Target, the phosphatase KdsC (3-deoxy-D-manno-octulosonate 8-phosphate phosphatase) from Eubacteriales: MSFKLLVMDVDGTLTDGKIYITEKGEAFKAFDVKDGYGIKNILHNIGMKSAIITGRISEIVERRAQELEVDWVYQGVADKRECLQNLMDKHRYTKEEVIYVGDDLNDLECMQMAGYSCCPADAHERIKEIADYVAGKCGGAGAVREVIDMLNAKEYREQGGLK

Starting nanobody: QVQLQESGGGLVQAGGSLRLSCAASGRTSSLRAMAWFRQTPGKEREFVAAILLLRGTTLYADSVKGRLTISRGNAKNTVSLQMNVLKPDDTAVYYCAASENGRIYDYDYWGQGTQVTVSS

Modelled complex:
Amino acid sequence: MSFKLLVMDVDGTLTDGKIYITEKGEAFKAFDVKDGYGIKNILHNIGMKSAIITGRISEIVERRAQELEVDWVYQGVADKRECLQNLMDKHRYTKEEVIYVGDDLNDLECMQMAGYSCCPADAHERIKEIADYVAGKCGGAGAVREVIDMLNAKEYREQGGLK
Amino acid sequence: QVQLQESGGGLVQAGGSLRLSCAASGRTSSLRAMAWFRQTPGKEREFVAAILLLRGTTLYADSVKGRLTISRGNAKNTVSLQMNVLKPDDTAVYYCAASENGRIYDYDYWGQGTQVTVSS
């Protein structure tokens, strides 16, 4: 078994789904540091690449993704399914190599394209019904880190923890 | 609560085939994944294959891809492992496992195991 790519939504997956808007546009986003450690450090150590696909355009997302060394960032995406298909074709990822984490109905098709689909605990009920794995943690509160830790579980056991 | 029962193990010559079966009983409607693991004496339990029950997606260890096939069995709540072109290194106790939350490396329920022995 060799997953190679983790693809993530942002709002409601890496965040709690609240958006903070003023008359001048987006004010801020809040991210969980545990997700960040998972994306930047743990994925690298287990040989996986990362991608973000989001319908919104946000300089804040761009800066966070650079900080975490996310390999591919797609913002302003109208059709997430087509975007994911193009990414997979360009870099020659097969379905069974791809994990997708999403939280709402606009993630449905991408979740079906992935070999393993995951969602946060507070994802839309229909998304929770079709996800292969439903995390115990919520979006922006460690759900993505929980998925990453699950992928890394064999290495924790091999490093001398009690079985 | 879920109980798992493996069957189909036995002795086979190298290059031969076996088909393992695992029947799940109890509260099986909550299961999201089923898998096969194997273990030789003195070694850690090794992942072999999994099936994600909602979509039927299959996942394989690299060491067995192309030779071993996991699928749903003909009977309700049953999964099978078709094992082809068997090698002496495939000799192990094979365990069925099942997961309620869909985790693919850490499983909630385990069977008692069935021995597969491949002679050279």

The site combines the target's N-terminal M1 and F3, the stretches M111 to Y116 and A131 to Y133, and the helix carrying M150. In the nanobody, numbered sequentially, CDR2 reaches target Y116 and D132, while CDR3 lies against target M1, Y116, Y133 and M150. All structures and binding outcomes here are computed, and none comes from an experiment.

## Round 1: positions 104 and 105

With I104→L and Y105→H in CDR3, predicted affinity rises sharply. L104 stays against target M1 and Y116 but trades F3 for M150. H105 keeps target M150, gives up M1 and L151, touches A153 and hydrogen-bonds to E155. Framework E44 and R45 also gain salt bridges to target K154 and E155. A better fit along this charged helix may explain the gain, and the pair becomes the running best.

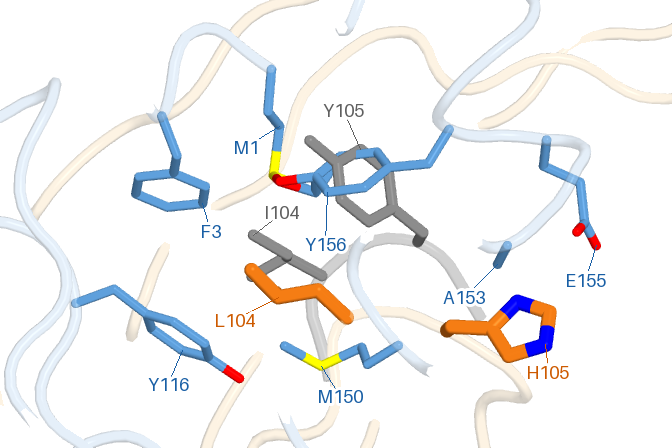
I104→L and Y105→H near target M1, Y116, M150 and E155, with old side chains gray, new ones orange and target residues blue. Only one of the repeated predictions is pictured each time, with dashes for its possible hydrogen bonds; the discussion ignores those that don't recur across predictions.

## Round 2: positions 103 and 105

Predicted affinity rises with R103→H and H105→F. H103 keeps the arginine's contact with target Y133 and adds M150. F105 gives up the hydrogen bond to target E155 but packs against it and against M1, M150 and Y156. Aromatic rings suit methionine and tyrosine neighbours, which plausibly outweighs the loss of R45's salt bridge. Both substitutions are carried forward.

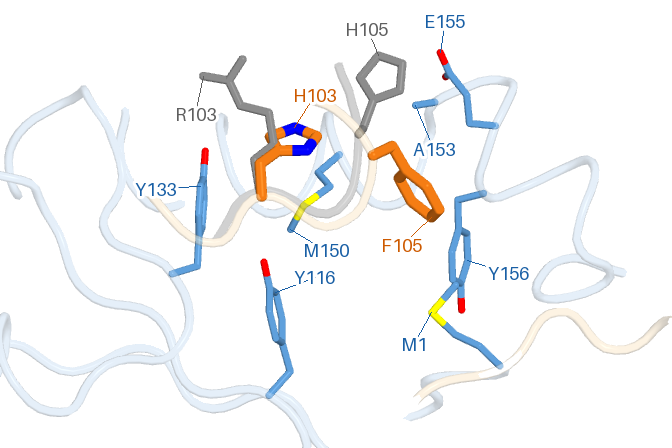
H105→F and R103→H beside target M1, Y133, M150 and Y156.

## Round 3: positions 54 and 102

L54→N in CDR2 and G102→S in CDR3 make predicted affinity fall steeply. N54 swaps packing on target I130 for hydrogen bonds to the E129 and A131 backbone, and S102 adds one to the D132 backbone. However, N101 loses its backbone bond to target V134, and F105 leaves M150. The new bonds may come at the cost of displacing CDR3.

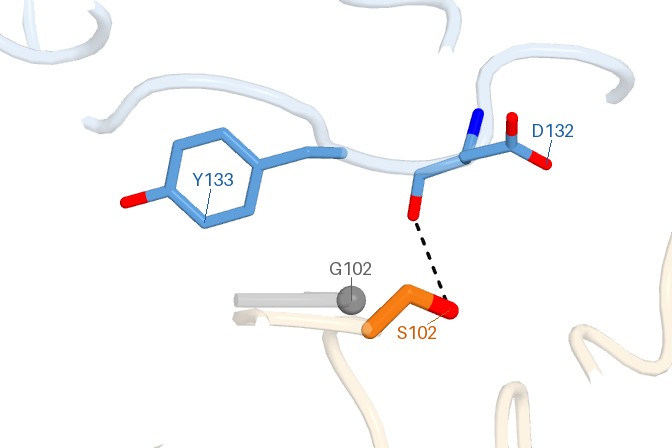
G102→S beside target D132 and Y133.

## Round 4: positions 55 and 99

Predicted affinity falls with R55→K and S99→T. In CDR2, R55 forms a salt bridge with target D132 and hydrogen-bonds to the backbone of M111, Q112, A114 and G115. Lysine keeps the bridge but loses the Q112 and G115 bonds. CDR3 position 99 has no lasting target contact either way, so losing arginine's broad, hydrogen-donating tip is the likelier cause.

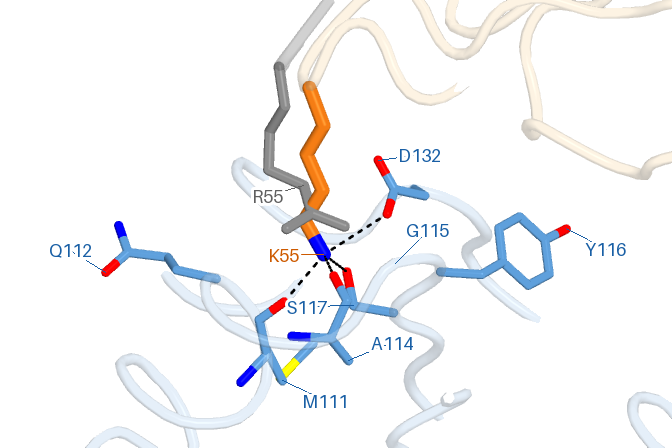
R55→K among target M111, Q112, A114, G115 and D132.

## Round 5: positions 104 and 105

After L104→R and F105→V, predicted affinity falls a long way. The variant cannot be placed reliably on the target, so its contacts are unknown. Putting a charge where leucine meets target Y116 and M150, while shrinking the neighbouring ring, probably spoils a largely nonpolar fit.

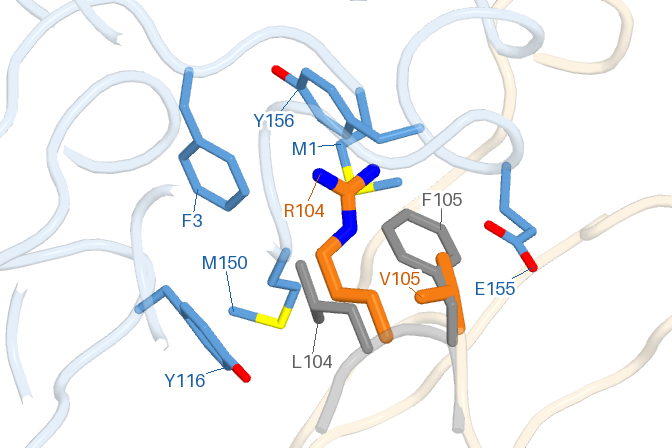
F105→V and L104→R laid onto the earlier design's pose, near target M1, Y116, M150 and Y156.

## Round 6: positions 32 and 54

R32→L and L54→F bring a large fall in predicted affinity. In CDR1, R32 hydrogen-bonds to the backbone of target K128 and A131, which a leucine side chain cannot do, and L32 merely grazes D132. F54 leaves target I130 and hardly reaches E129. Neither hydrophobic replacement appears to find a useful surface.

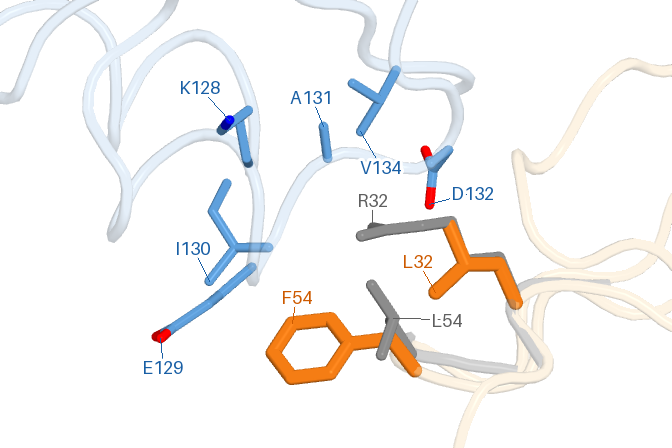
R32→L and L54→F along target K128 to D132.

## Round 7: positions 103 and 105

With H103→W and F105→L, predicted affinity falls heavily. Tryptophan meets the same target residues as histidine, Y133 and M150. L105, though, moves to target A153 and K154, abandoning all of the phenylalanine's partners, and N101 loses its bond to target V134. Either the bulkier 103 or the smaller 105 could be unsettling the loop.

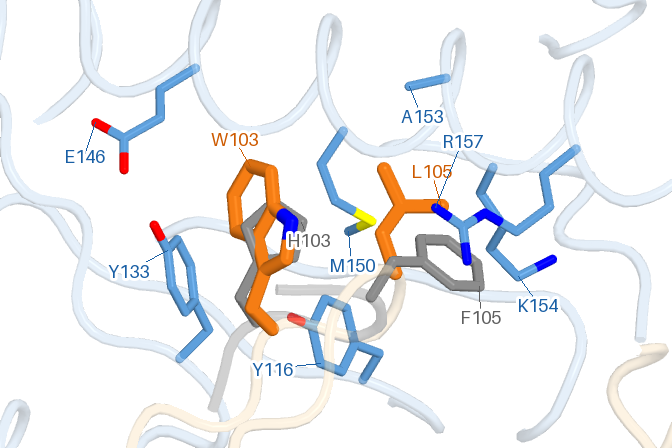
F105→L and H103→W near target Y133, M150, A153 and K154.

## Round 8: positions 32 and 101

Predicted affinity falls markedly with R32→I and N101→H. Like leucine, I32 only brushes target D132 and forfeits the arginine's hydrogen bonds. In CDR3, H101 holds neither the packing on target Y133 nor the backbone bond to V134. Both loops lose their grip on the same stretch, so each substitution may contribute.

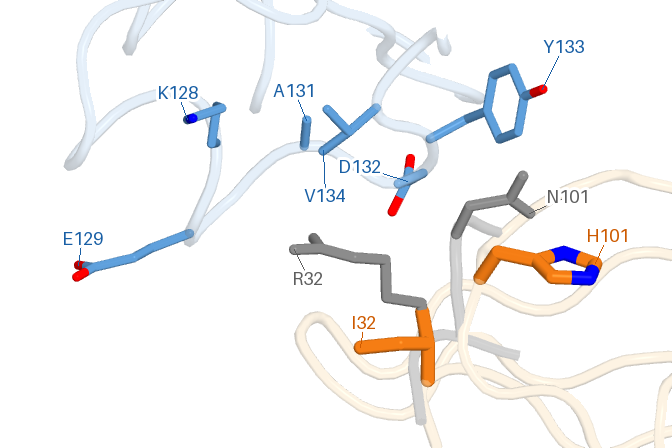
R32→I and N101→H near target K128, A131, Y133 and V134.

## Round 9: positions 102 and 105

Pairing G102→S with F105→I makes predicted affinity fall substantially. S102 again bonds to the target D132 backbone, and again N101 loses target V134, suggesting that serine shifts the loop. R32 also loses its backbone bonds to the target. I105 retains only target Y156, so reduced packing is another plausible cause.

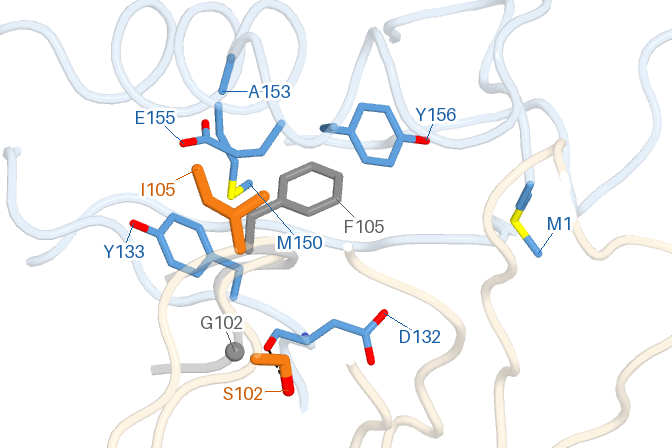
F105→I and G102→S near target D132, Y133, M150 and Y156.

## Round 10: positions 54 and 57

With L54→K and T57→I in CDR2, predicted affinity rises. K54 moves from target I130 to E129, where a positive charge should be welcome, although only packing is seen. I57 rests on target G115, which threonine scarcely reached. R32 and F105 also gain target V134 and Q159, respectively, while R55 loses its G115 bond. The credit cannot be divided, and both substitutions join the running best.

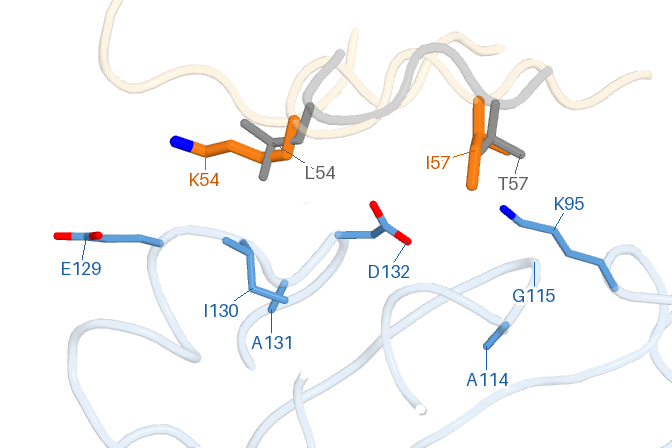
L54→K and T57→I near target G115, E129 and I130.

## Round 11: positions 52 and 101

L52→M and N101→I leave predicted affinity essentially unchanged. In CDR2, M52 packs on target Y116 and D132 as leucine does. I101 preserves the contact with target Y133 and the bond to V134, which runs between backbones and so does not require asparagine. The running best stays as it is.

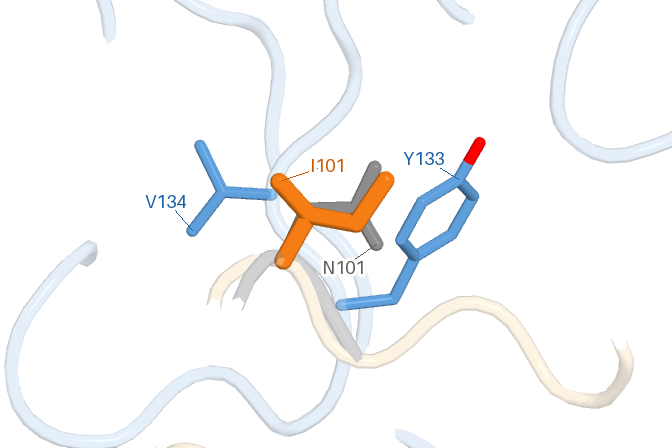
N101→I beside target Y133 and V134.

## Round 12: positions 102 and 105

Predicted affinity falls sharply with G102→Y and F105→L, and no dependable binding pose emerges. A tyrosine may disturb the turn where the G102 backbone bonds to target Y116, while leucine removes the ring that spans target M1 to Q159. Without contacts to compare, both explanations are conjecture.

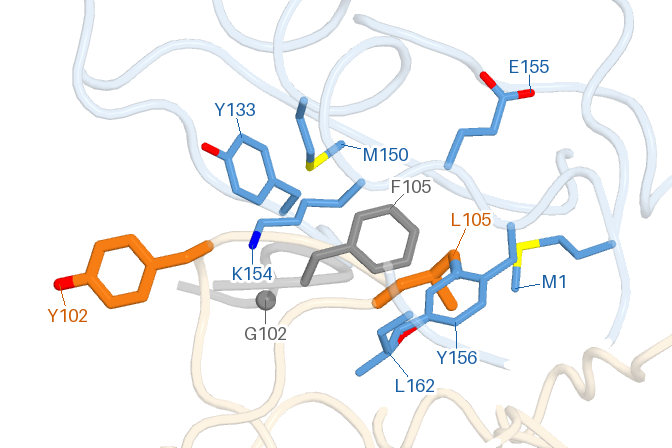
F105→L and G102→Y near target M1, Y133, M150 and Y156.

## Round 13: positions 55 and 103

R55→K together with H103→G causes a steep fall in predicted affinity. K55 again keeps the bridge to target D132 but loses the Q112 bond. Lacking a side chain, G103 only skims target Y133 and M150, and E44 loses its bridge to target K154. The fall exceeds that of round 4, suggesting that the histidine's packing matters too.

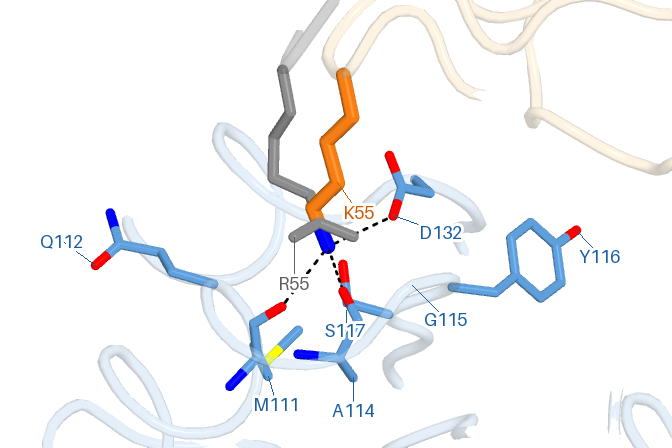
R55→K near target M111, Q112, A114 and D132.

## Round 14: positions 101 and 105

With N101→S and F105→V, predicted affinity falls far below the running best. S101 preserves the contacts with target Y133 and V134. V105 keeps target E155 and Y156 but misses M1, M150 and Q159, and framework D62 loses its bonds to target M1 and Q159. Valine's short reach is the more likely explanation.

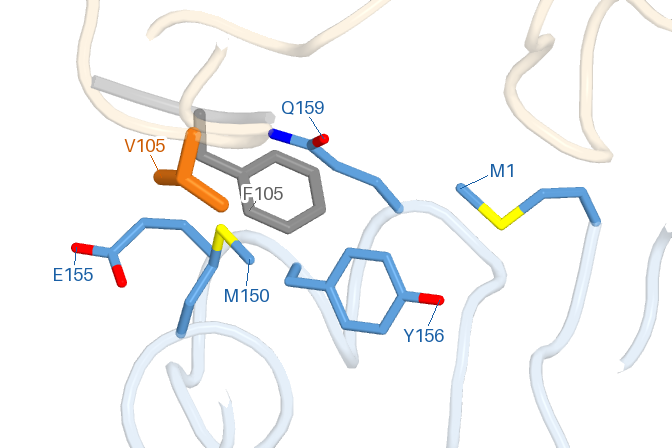
F105→V among target M1, M150, E155, Y156 and Q159.

## Round 15: positions 102 and 105

G102→F and F105→I make predicted affinity fall considerably. F102 keeps the backbone bond to target Y116, packs on Y116 and D132, and adds a backbone bond to D132. Meanwhile L52 loses target Y116, perhaps displaced by the new ring, and I105 holds only target E155 and Y156. The added contacts do not appear to repay these losses.

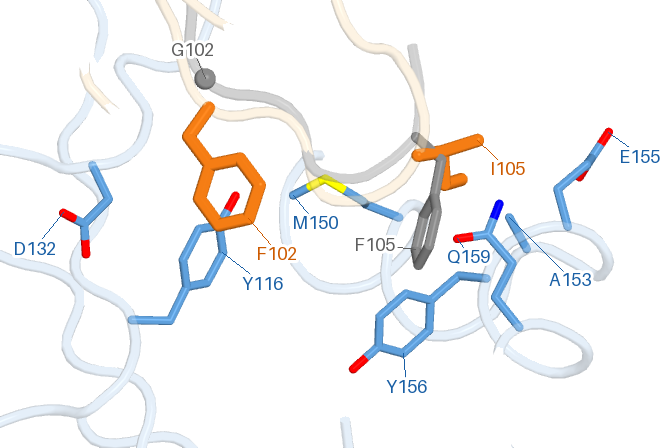
F105→I and G102→F near target Y116, D132, E155 and Y156.

## Round 16: positions 55 and 102

A large fall in predicted affinity follows R55→S and G102→Y. The variant's position on the target is too uncertain to read contacts from. Serine is short and uncharged, so it cannot reproduce the arginine's bridge to target D132, but Y102 also featured in the unresolved complex of round 12.

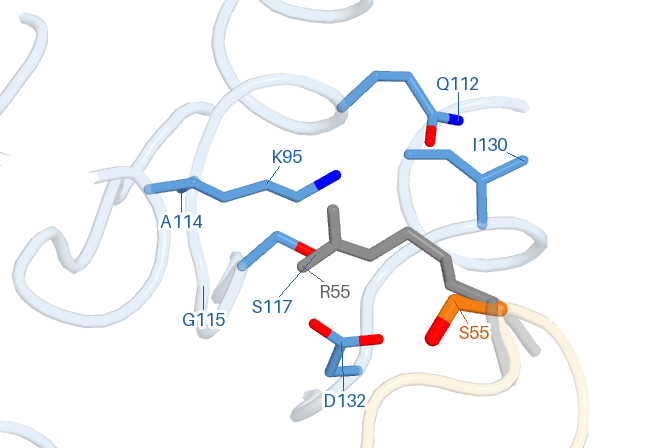
R55→S laid onto the earlier design's pose, near target Q112, A114 and D132.

## Round 17: positions 54 and 55

Predicted affinity falls strongly with K54→L and R55→K. L54 returns from target E129 to I130. K55 gains a hydrogen bond to target S117 but once more loses the one to Q112, and E44 loses its bridge to target K154. These modest changes do not fully explain the size of the fall.

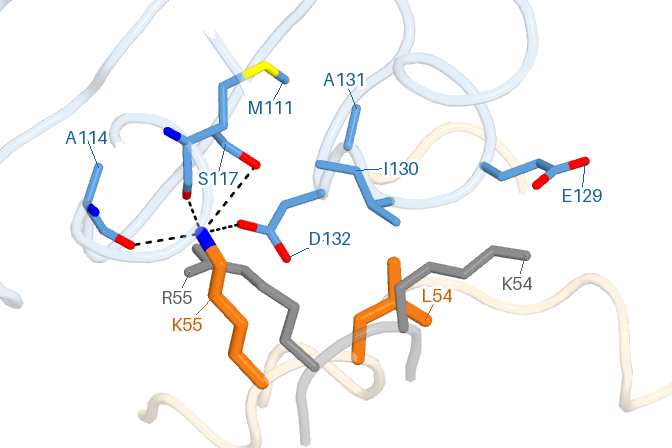
R55→K and K54→L near target S117, E129, I130 and D132.

## Round 18: positions 101 and 105

With N101→E and F105→V, predicted affinity falls by a wide margin. E101 keeps the asparagine's contacts with target Y133 and V134. V105 again loses target M1, M150 and Q159, and framework F47 and D62 lose contacts with target M1. The repeat of round 14 points toward the valine, though it is never tried alone.

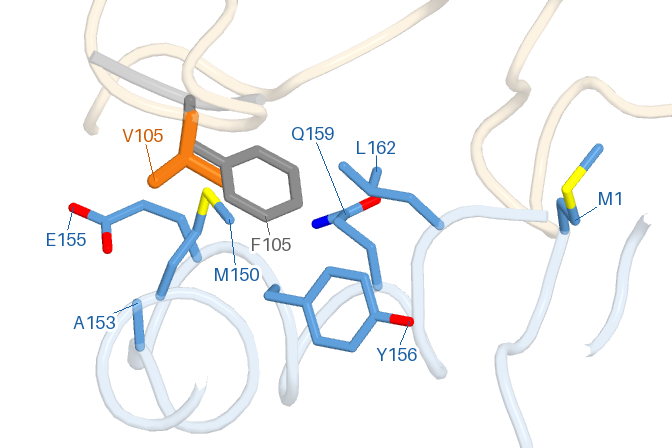
F105→V near target M1, M150, Y156 and Q159.

## What the predictions favor

The best design overall comes from round 10 and carries L54→K, T57→I, R103→H, I104→L and Y105→F. Its predicted affinity is far above that of the start, and its modelled interface is confident.

Final nanobody: QVQLQESGGGLVQAGGSLRLSCAASGRTSSLRAMAWFRQTPGKEREFVAAILLKRGITLYADSVKGRLTISRGNAKNTVSLQMNVLKPDDTAVYYCAASENGHLFDYDYWGQGTQVTVSS

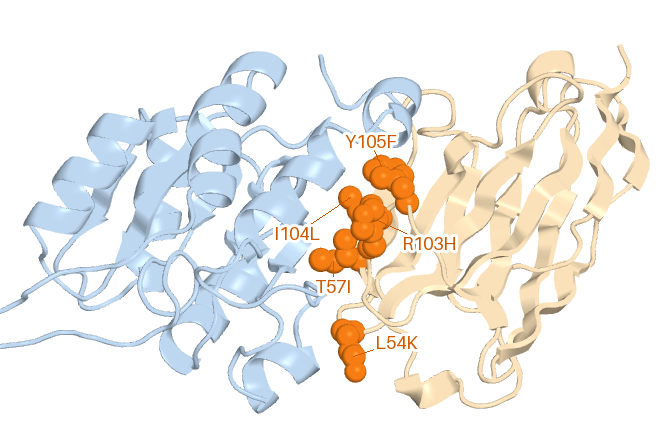
The final complex, with the target pale blue, the binder pale orange and side chains that differ from the start as orange spheres.

Substitutions always come in pairs, so preferences at single positions are inferences. In CDR3, the predictions favor histidine at 103, leucine at 104 and phenylalanine at 105, together covering target M1, Y116, Y133, M150 and Y156. They favor glycine at 102, while 101 appears more tolerant provided its backbone bond to target V134 survives.

Arginines at binder positions 32 and 55 suit the target's exposed backbone, with R55 also pairing with target D132. The predictions further favor K54 beside target E129, I57 on G115, and leucine or methionine at 52 against Y116. Framework E44, F47, Y60 and D62 extend the interface across target M1, K154 and Q159.

The changes to avoid, judging by the predictions, are an aliphatic residue at 105, a side chain at 102, replacement of R32 or R55, glycine or tryptophan at 103, and arginine at 104. New hydrogen bonds seem to offer little when they cost the contacts that hold CDR3 in place.